Student: The target is a polyketide cyclase from Mesorhizobium: MNRYTVETMSGAEPVSVSYAKTVSAKSAAEWVTGRNVQDWQEETEWVRVTDNTNRVVYKFAFKSPWDGF

The starting antibody Fv, with heavy (HC) and light (LC) chains each numbered sequentially, is: VH: QVQLVQSGAEVKKPGASVKVSCKGSGYNFAKYSIHWVRQAPGQRLEWIGEINMEYDIEKYNQKFKGRVTLTVDISASTAYMELSSLRSEDTAVYYCARSDGGDALDIWGQGTLVTVSS VL: DVVMTQSPLSLPVTPGEPASISCRSSQSLTFGGGNTKLNWYLQKPGQSPQLLIYGASNRASGVPDRFSGSGSGTDFTLKISRVEAEDVGVYYCMQEGHLPYTFGQGTKVEIK

The two are predicted to dock like this:
């Protein structure tokens, strides 16, 4: 498991900072926010996840709750 | 009886730090999150952060810009909130509250008044 | 941040009469499976807040059935079917769907 810094973002501004140990950046984003995520495609609300061990940054957006109905 | 009991009122000068304690009793302390919420005089409630002992997750409101540190001592069934670089606008009642993973804050401490004055 | 807007901000009531408080969020609070991240709290004079309603419509343990919550998406309502003297205080809605979590301004309920 790696340590992640998870930031919820409004545009370029972080509005929260969280810390989690998980098996992946995606699971860090999902466990911290309680929401499913997908790759970021310029959404204004998004999640920036930093893998503090490998120094890699991931960018996620939230999935629609109705996707796949 | 499930309860959260907080440390007593504090008076601080600007630039100092304060550490508020929150002791849980009557339940399995480590199975619940502890949230911290404050209320300045005449103002709405404001969420500060959450510490989840079961999953080792800490969440912070960026408004406090890293001035807040949340910790726990599981063996003492006690959570702590430390707020550094105090300003007069930090004068408020600080509450701890527990959540059972559904994020509802079902038990609250009695509150701790922190007064910051020069 | 998600903005929570309550109305009215002041609500004088006569004991025995109904009361209704509105809460609106700037973003949807309804998620997969119909999970709604909206809670209501009452802060009685001189006391800590206490949980009334969670998940928009579920009464917390020990809360009288005169309290009910409804709504989804961005529009929510707390109703008190018959206001009693012990119901005075400030009512807050809180969203827990978007970090950071945020509260409404509060609605002060008082006996007139």
């Amino acid at each position: 498991m790696n340590r992640y810094t998870v930031e919820t973002m409004s545009g370029a501004e972080p509005v929260s900072v969280s810390y989690a140990k998980t098996v992946s950046a995606k699971s860090a984003a999902e466990w911290v926010t309680g929401r499913n995520v997908q790759d970021w495609q310029e959404e204004t609300e998004w999640v920036r996840v930093t893998d503090n061990t490998n120094r890699v940054v991931y960018k996620f957006a939230f999935k629609s709750p109705w996707d796949g109905f | 009886q499930v309860q959260l009991v907080q440390s007593g009122a504090e008076v601080k000068k600007p630039g100092a730090s304060v550490k508020v304690s929150c002791k849980g009793s009557g339940y399995n302390f480590a199975k619940y999150s502890i949230h911290w919420v404050r209320q300045a005089p005449g103002q709405r409630l404001e969420w500060i952060g959450e510490i989840n002992m079961e999953y080792d997750i800490e969440k912070y409101n960026q408004k406090f810009k890293g001035r807040v540190t949340l910790t726990v001592d599981i063996s003492a069934s006690t959570a702590y909130m430390e707020l550094s670089s105090l300003r007069s606008e930090d004068t408020a009642v600080y509450y701890c509250a527990r959540s059972d993973g559904g994020d509802a804050l079902d038990i609250w401490g009695q509150g701790t008044l922190v007064t910051v004055s020069s | 941040d998600v903005v929570m807007t309550q109305s009215p901000l002041s609500l004088p009531v006569t004991p025995g009469e109904p009361a209704s408080i509105s809460c609106r969020s700037s973003q949807s609070l309804t998620f997969g499976g119909g999970n709604t991240k909206l809670n209501w709290y009452l802060q009685k004079p001189g006391q800590s807040p206490q949980l009334l309603i969670y998940g928009a419509s579920n009464r917390a343990s020990g809360v009288p059935d005169r309290f009910s919550g409804s709504g989804s998406g961005t529009d929510f309502t707390l109703k008190i079917s018959r206001v009693e003297a012990e119901d005075v205080g400030v009512y807050y809605c809180m969203q827990e769907g978007h970090l950071p979590y945020t509260f409404g301004q509060g609605t002060k309920v008082e006996i007139k």

Every structure and every verdict on binding here is computed rather than measured.

What does LC Gly97Leu + LC Leu99Phe do?

Tutor: It is predicted to diminish binding sharply. In CDR-L3, LC Gly97 only grazes target Arg35, while LC Leu99 hydrogen-bonds through its backbone to target Thr8 and rests against Thr8, Val32 and Thr33. The variant has no reliable placement on the target. Added bulk may crowd this loop, but neither swap can be singled out. The starting design remains the baseline.

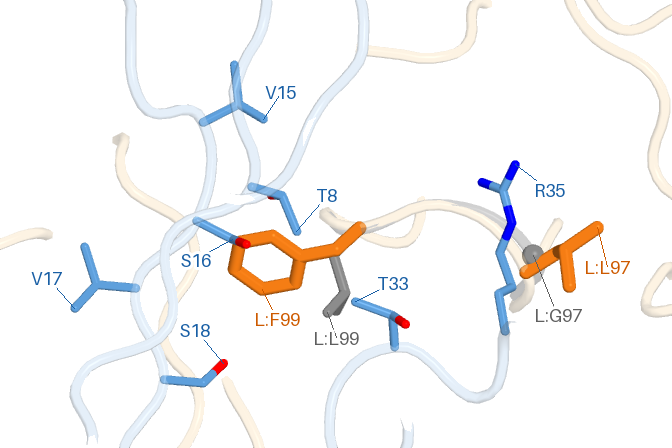
LC Gly97Leu + LC Leu99Phe overlaid on the baseline pose near target Thr8, Thr33 and Arg35, with old side chains gray, new ones orange and target residues blue. Each close-up shows one of several predicted models, with close polar atoms joined by dashes; the text counts only contacts that most of the models share.

Student: What about HC Glu58His + HC Lys59His?

Tutor: This pair is predicted to diminish binding. In CDR-H2, HC Glu58 shares a backbone hydrogen bond with target Tyr19. HC Lys59 lies against target Ser18 and Val32 and hydrogen-bonds to the Val32 backbone. With two histidines the pose is uncertain. One possibility is that a short ring cannot reproduce lysine's reach.

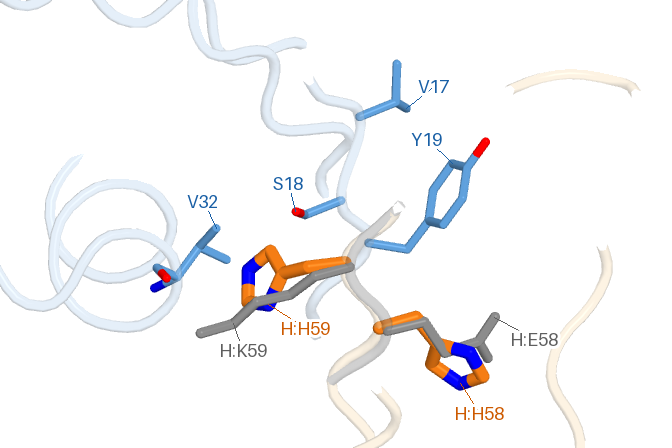
HC Glu58His + HC Lys59His overlaid on the baseline pose beside target Ser18, Tyr19 and Val32.

Student: And LC Pro100Val?

Tutor: That swap is predicted to boost binding. LC Pro100, in CDR-L3, sits against target Val15. Valine keeps that contact and adds the neighboring Ser16. Its compact, branched side chain and freer backbone may fit this target strand more closely than proline's ring does. This variant becomes the baseline.

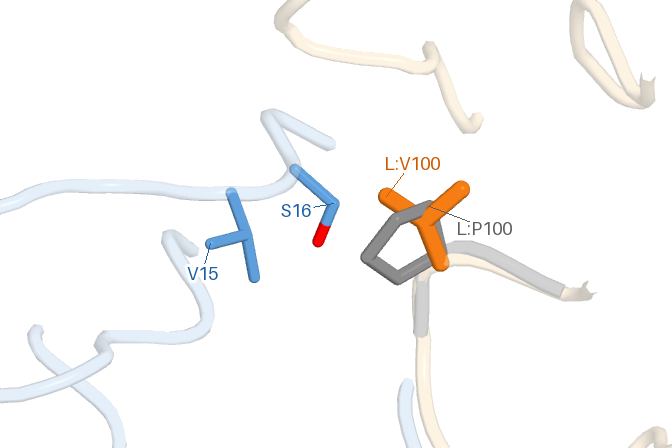
LC Pro100Val beside target Val15 and Ser16.

Student: How does LC Gly32Ser fare?

Tutor: It is predicted to leave binding about the same. LC Gly32, in CDR-L1, only brushes target Pro65, and serine does likewise. The added hydroxyl seems to find nothing useful at this edge, so the baseline keeps glycine.

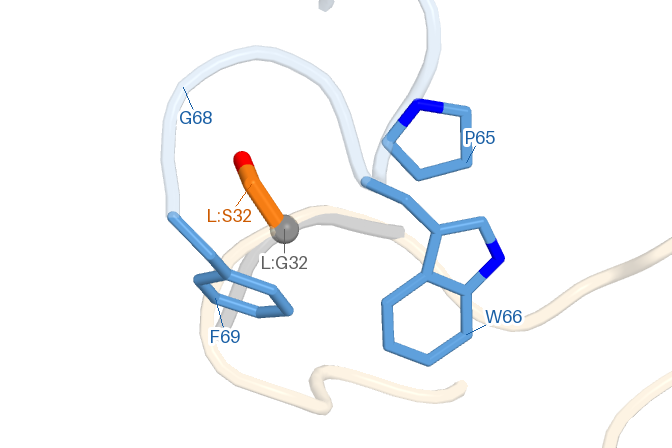
LC Gly32Ser with target Pro65, Trp66, Gly68 and Phe69.

Student: What happens with LC His98Lys + LC Val100Tyr?

Tutor: Together they are predicted to diminish binding greatly. LC His98 hydrogen-bonds to target Arg35 and Glu45, and LC Val100 meets target Val15 and Ser16. No dependable pose emerges after the swaps. Lysine's positive charge could be unwelcome beside the arginine, or tyrosine could be too large for valine's place.

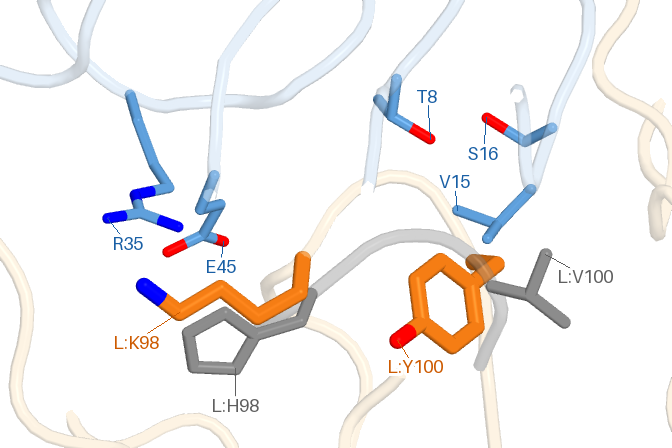
LC His98Lys + LC Val100Tyr overlaid on the baseline pose near target Val15, Ser16, Arg35 and Glu45.

Student: And HC Lys59Phe on its own?

Tutor: It is predicted to diminish binding. Lysine's contacts with target Ser18 and Val32 give way to a different pose, in which phenylalanine lies against target Glu7 and Val17. Its side chain cannot donate a hydrogen bond to the Val32 backbone, which suggests that lysine's long, polar-tipped chain helps set the original orientation.

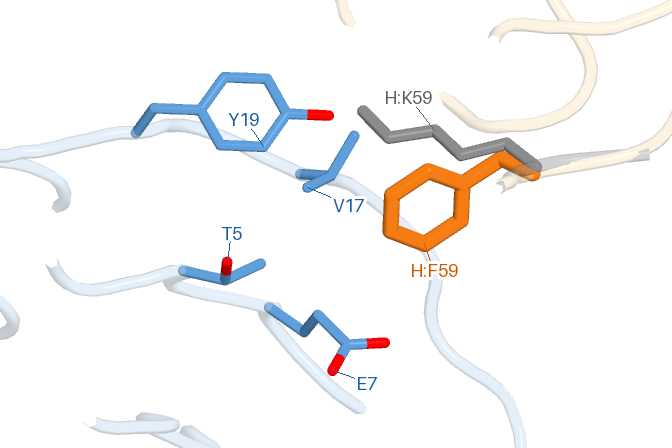
HC Lys59Phe near target Glu7 and Val17, with the baseline antibody overlaid on the variant's pose.

Student: What does LC Thr30Pro do?

Tutor: Predicted binding is essentially unchanged. LC Thr30 skims target Pro65, whereas proline leans on target Arg35. Meanwhile LC Phe31 loses its own contact with that arginine. CDR-L1 appears to trade one contact for another, and the swap is not kept.

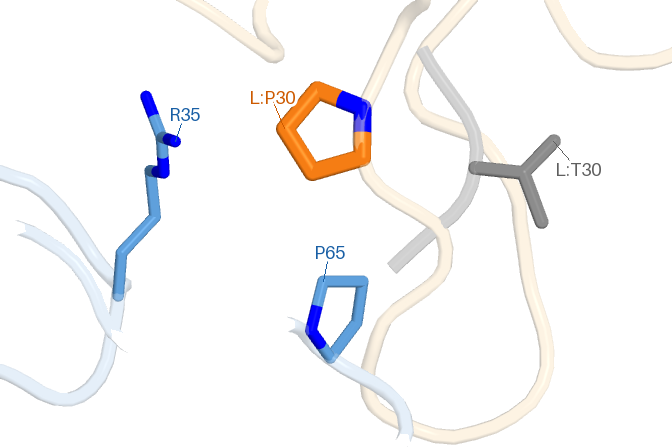
LC Thr30Pro with target Arg35 and Pro65.

Student: How about HC Lys59Ile + LC Leu99Trp?

Tutor: This variant is predicted to diminish binding severely. Both original residues touch target Val32, with HC Lys59 bonding to its backbone and LC Leu99 also engaging target Thr8. The new contacts cannot be assigned with confidence. Isoleucine lacks lysine's amine and tryptophan is much larger than leucine, so either might disturb this shared patch.

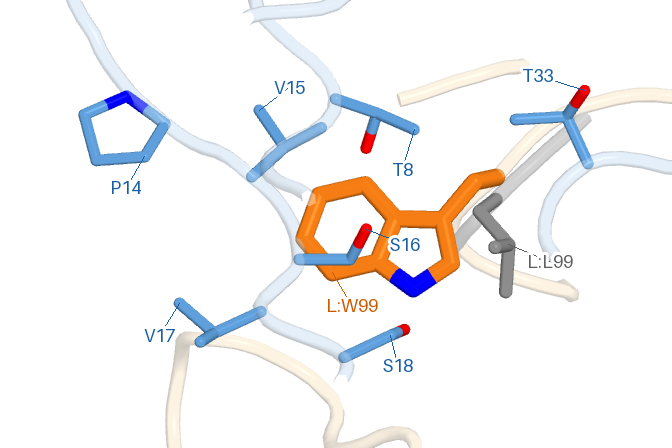
LC Leu99Trp overlaid on the baseline pose near target Thr8, Ser16 and Thr33.

Student: And LC Thr30Tyr + LC Val100Leu?

Tutor: These swaps are predicted to diminish binding steeply. LC Thr30 hardly reaches target Pro65, while LC Val100 nestles against target Val15 and Ser16. The variant yields no trustworthy pose. Leucine is longer than valine and branches farther out, so it may fit poorly despite similar chemistry, though the tyrosine could also be responsible.

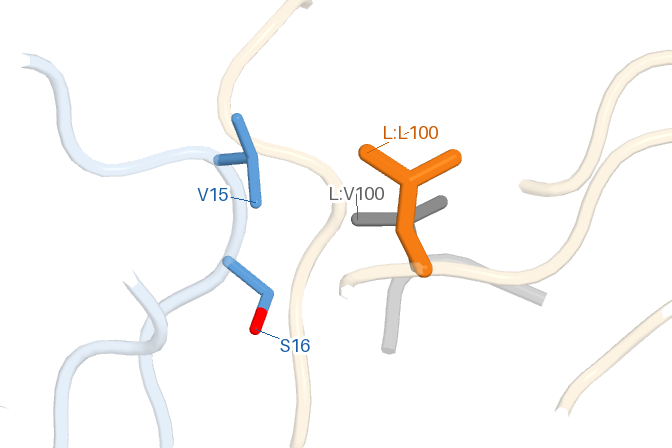
LC Val100Leu beside target Val15 and Ser16.

Student: What comes of HC Glu58Leu + HC Gly101Glu?

Tutor: The combination is predicted to diminish binding sharply. HC Glu58 pairs its backbone with target Tyr19, and HC Gly101, in CDR-H3, has no lasting target contact. The variant's placement is unresolved, so contacts don't explain the loss. Replacing glycine can reshape a loop, but this pair doesn't separate the two effects.

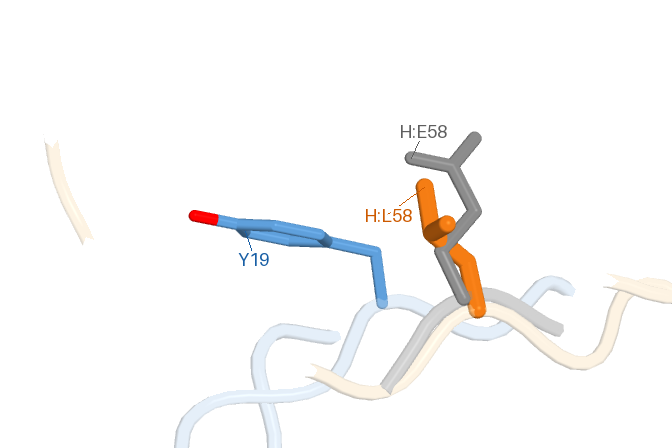
HC Glu58Leu overlaid on the baseline pose beside target Tyr19.

Student: What about HC Glu58Ser + LC Gly97Gln?

Tutor: That is predicted to diminish binding. Without a reliable pose, the fate of the HC Glu58 backbone bond to target Tyr19 is unknown, although serine could make it in principle. Glutamine adds a long side chain where LC Gly97 just reaches target Arg35, and the loop may lack room for it.

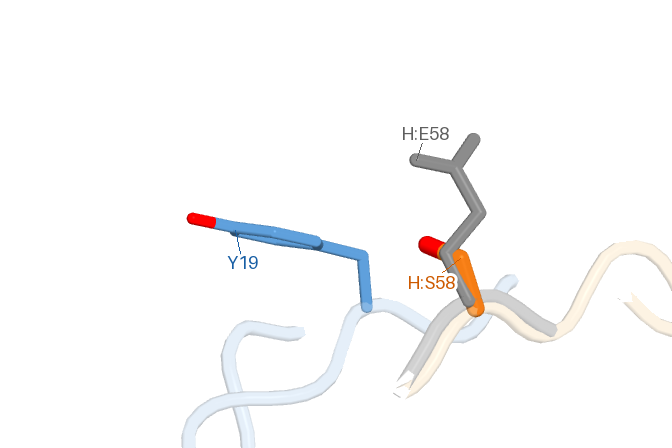
HC Glu58Ser beside target Tyr19.

Student: And LC Leu99Gln + LC Val100Trp?

Tutor: Changing both is predicted to diminish binding greatly. LC Leu99 rests on target Thr8 and Val32, and LC Val100 on target Val15 and Ser16. No convincing arrangement replaces those contacts. A polar amide may suit leucine's place poorly, and tryptophan may overfill valine's.

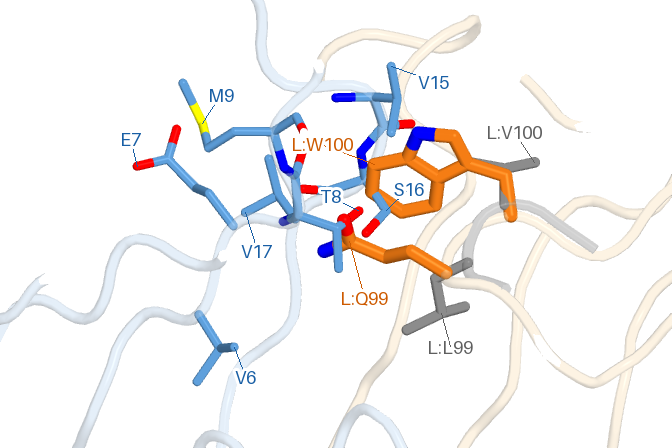
LC Leu99Gln + LC Val100Trp overlaid on the baseline pose near target Thr8, Val15 and Ser16.

Student: How does HC Asn52Asp + HC Tyr55Lys fare?

Tutor: It is predicted to boost binding. HC Tyr55 touches target Trp31 in the starting design but has no consistent contact in the current baseline. Lysine lies against Trp31, and nearby HC Ile57 gains contact with target Val32. A long, positively charged side chain can suit an aromatic face, which may explain the gain. HC position 52 has no stable target contact either way, though aspartate might help indirectly. Both swaps join the baseline.

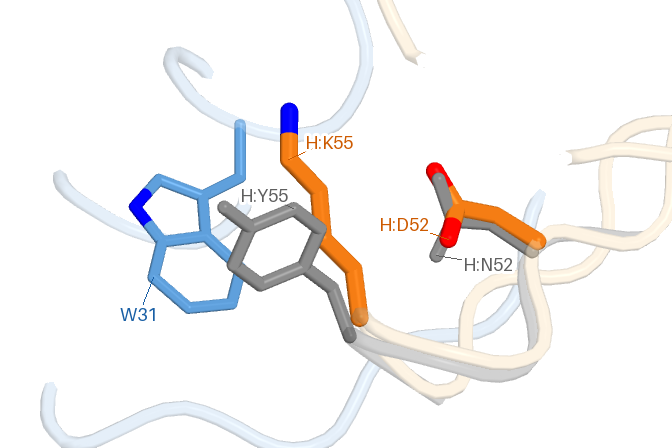
HC Asn52Asp + HC Tyr55Lys with target Trp31.

Student: What does LC Gly97Asp do?

Tutor: This single swap is predicted to diminish binding severely. Glycine makes only glancing contact with target Arg35, and aspartate leaves the pose unsettled despite its complementary charge. Given that the leucine and glutamine variants also lose ground, CDR-L3 probably needs glycine's small size or backbone freedom here.

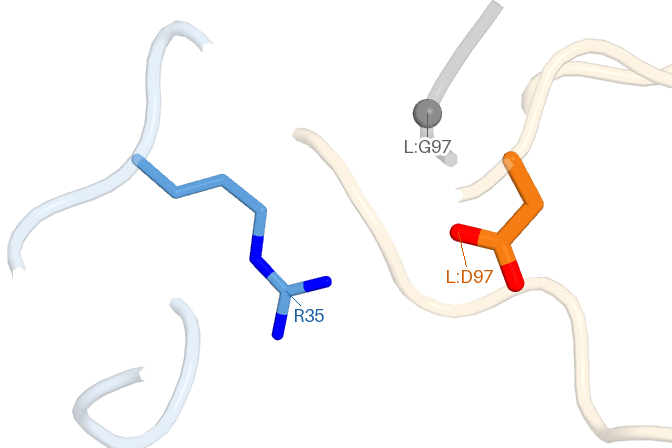
LC Gly97Asp beside target Arg35.

Student: And HC Glu58Leu + LC Ser28Asp?

Tutor: The pair is predicted to boost binding greatly. HC Leu58 keeps the backbone bond to target Tyr19 and now also packs against that residue, plausibly because leucine suits an aromatic neighbor better than glutamate does. LC position 28 has no persistent target contact before or after. Farther along CDR-L1, however, LC Thr30 settles against target Pro65 and LC Gly33 forms a backbone hydrogen bond with it.

Either swap could drive the gain, and both enter the baseline. Leucine is evidently acceptable at HC position 58 here, which casts suspicion on HC Gly101Glu in the earlier pairing, although the baseline differs.

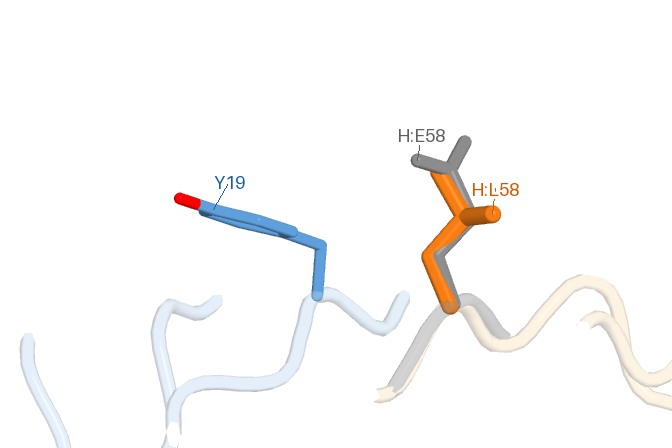
HC Glu58Leu beside target Tyr19.

Student: What happens with LC Phe31Trp?

Tutor: Tryptophan is predicted to diminish binding. It lies against target Arg35 as phenylalanine does, but the backbone bond between LC Gly33 and target Pro65 disappears. The larger ring may keep its own contact at the cost of shifting the loop.

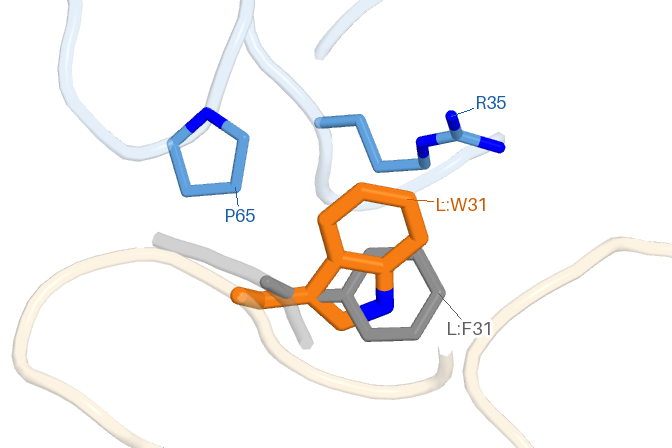
LC Phe31Trp with target Arg35 and Pro65.

Student: How about HC Asp56Trp + LC Gly34Val?

Tutor: They are predicted to diminish binding sharply. HC Asp56 forms a salt bridge with target Lys21, whereas tryptophan merely brushes target Tyr19, Ala20 and Lys21. LC Gly34 grazes target Trp66, and valine finds no regular partner. LC Thr30 and LC Gly33 both let go of target Pro65, and LC Leu99 trades target Ser16 for Val32. The lost charge pair and a reshaped CDR-L1 could both contribute.

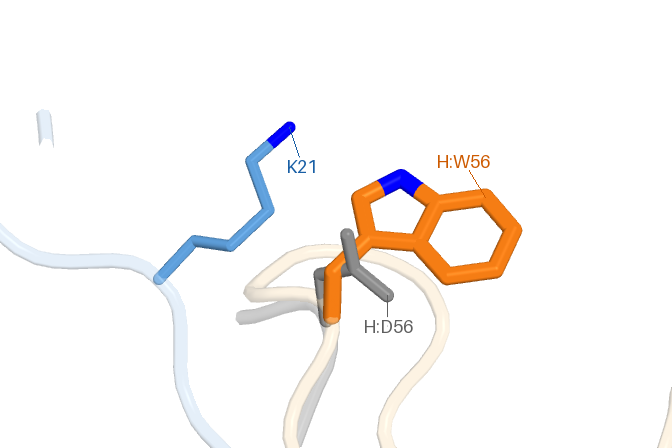
HC Asp56Trp beside target Lys21.

Student: And HC Gly102Asp + LC Phe31Met?

Tutor: This variant is predicted to diminish binding. HC position 102, in CDR-H3, has no sustained target contact with either residue. Methionine preserves phenylalanine's contact with target Arg35, yet LC Thr30 and LC Gly33 lose their hold on target Pro65. As with tryptophan, the loop may sit less well without phenylalanine, though the aspartate cannot be ruled out.

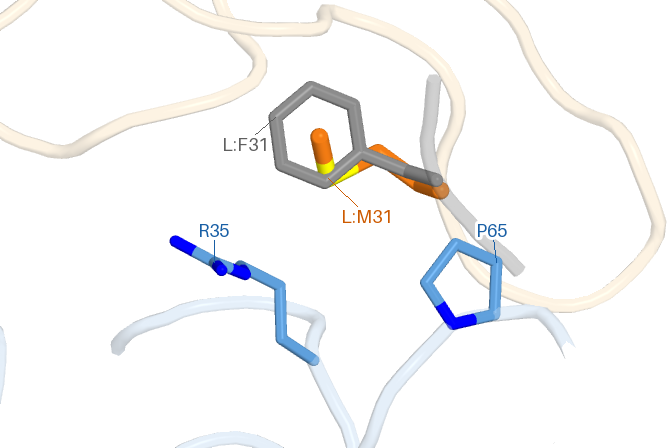
LC Phe31Met with target Arg35 and Pro65.

Student: Which design comes out best overall?

Tutor: The one carrying HC Asn52Asp + HC Tyr55Lys + HC Glu58Leu + LC Ser28Asp + LC Pro100Val. Together these swaps are predicted to boost binding greatly over the start, with a confidently modelled interface. Its sequence is: VH: QVQLVQSGAEVKKPGASVKVSCKGSGYNFAKYSIHWVRQAPGQRLEWIGEIDMEKDILKYNQKFKGRVTLTVDISASTAYMELSSLRSEDTAVYYCARSDGGDALDIWGQGTLVTVSS VL: DVVMTQSPLSLPVTPGEPASISCRSSQDLTFGGGNTKLNWYLQKPGQSPQLLIYGASNRASGVPDRFSGSGSGTDFTLKISRVEAEDVGVYYCMQEGHLVYTFGQGTKVEIK

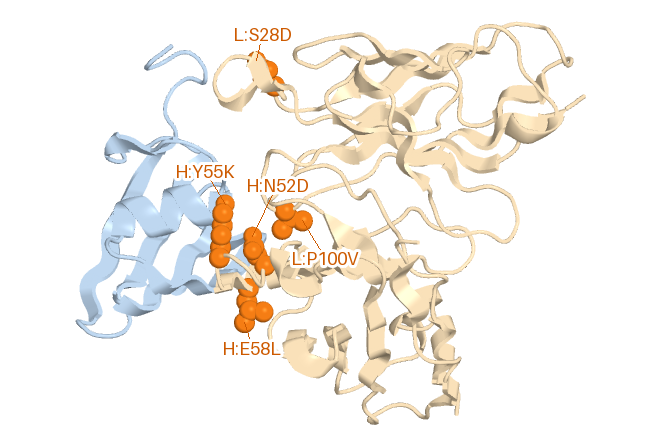
The whole final complex, with the target pale blue, the antibody pale orange and side chains that differ from the start as orange spheres.

Student: So what does this target want from a binder?

Tutor: The predictions favor backbone pairing along a target strand, with HC Leu58, Tyr60 and Gln62 bonding to target Tyr19, Val17 and Val15 respectively. Around that, they favor a hydrophobic side chain at HC position 58, HC Lys55 and Ile57 against target Trp31, acidic HC Asp56 opposite target Lys21, and the long hydrogen-bond donor HC Lys59 reaching target Val32.

In the light chain, they favor polar LC His98 for target Arg35 and Glu45, and modest aliphatic side chains beside it: LC Leu99 on target Thr8 and Ser16, and LC Val100 on target Val15 and Ser16. LC Phe31 is preferred against target Arg35, with LC Thr30 and Gly33 holding target Pro65.

They argue against replacing LC Gly97, LC Phe31 or HC Lys59. With less certainty, since the evidence comes from paired swaps, they also discourage large aromatics at LC positions 99 and 100, losing the HC Asp56 salt bridge, and putting acids in place of the CDR-H3 glycines.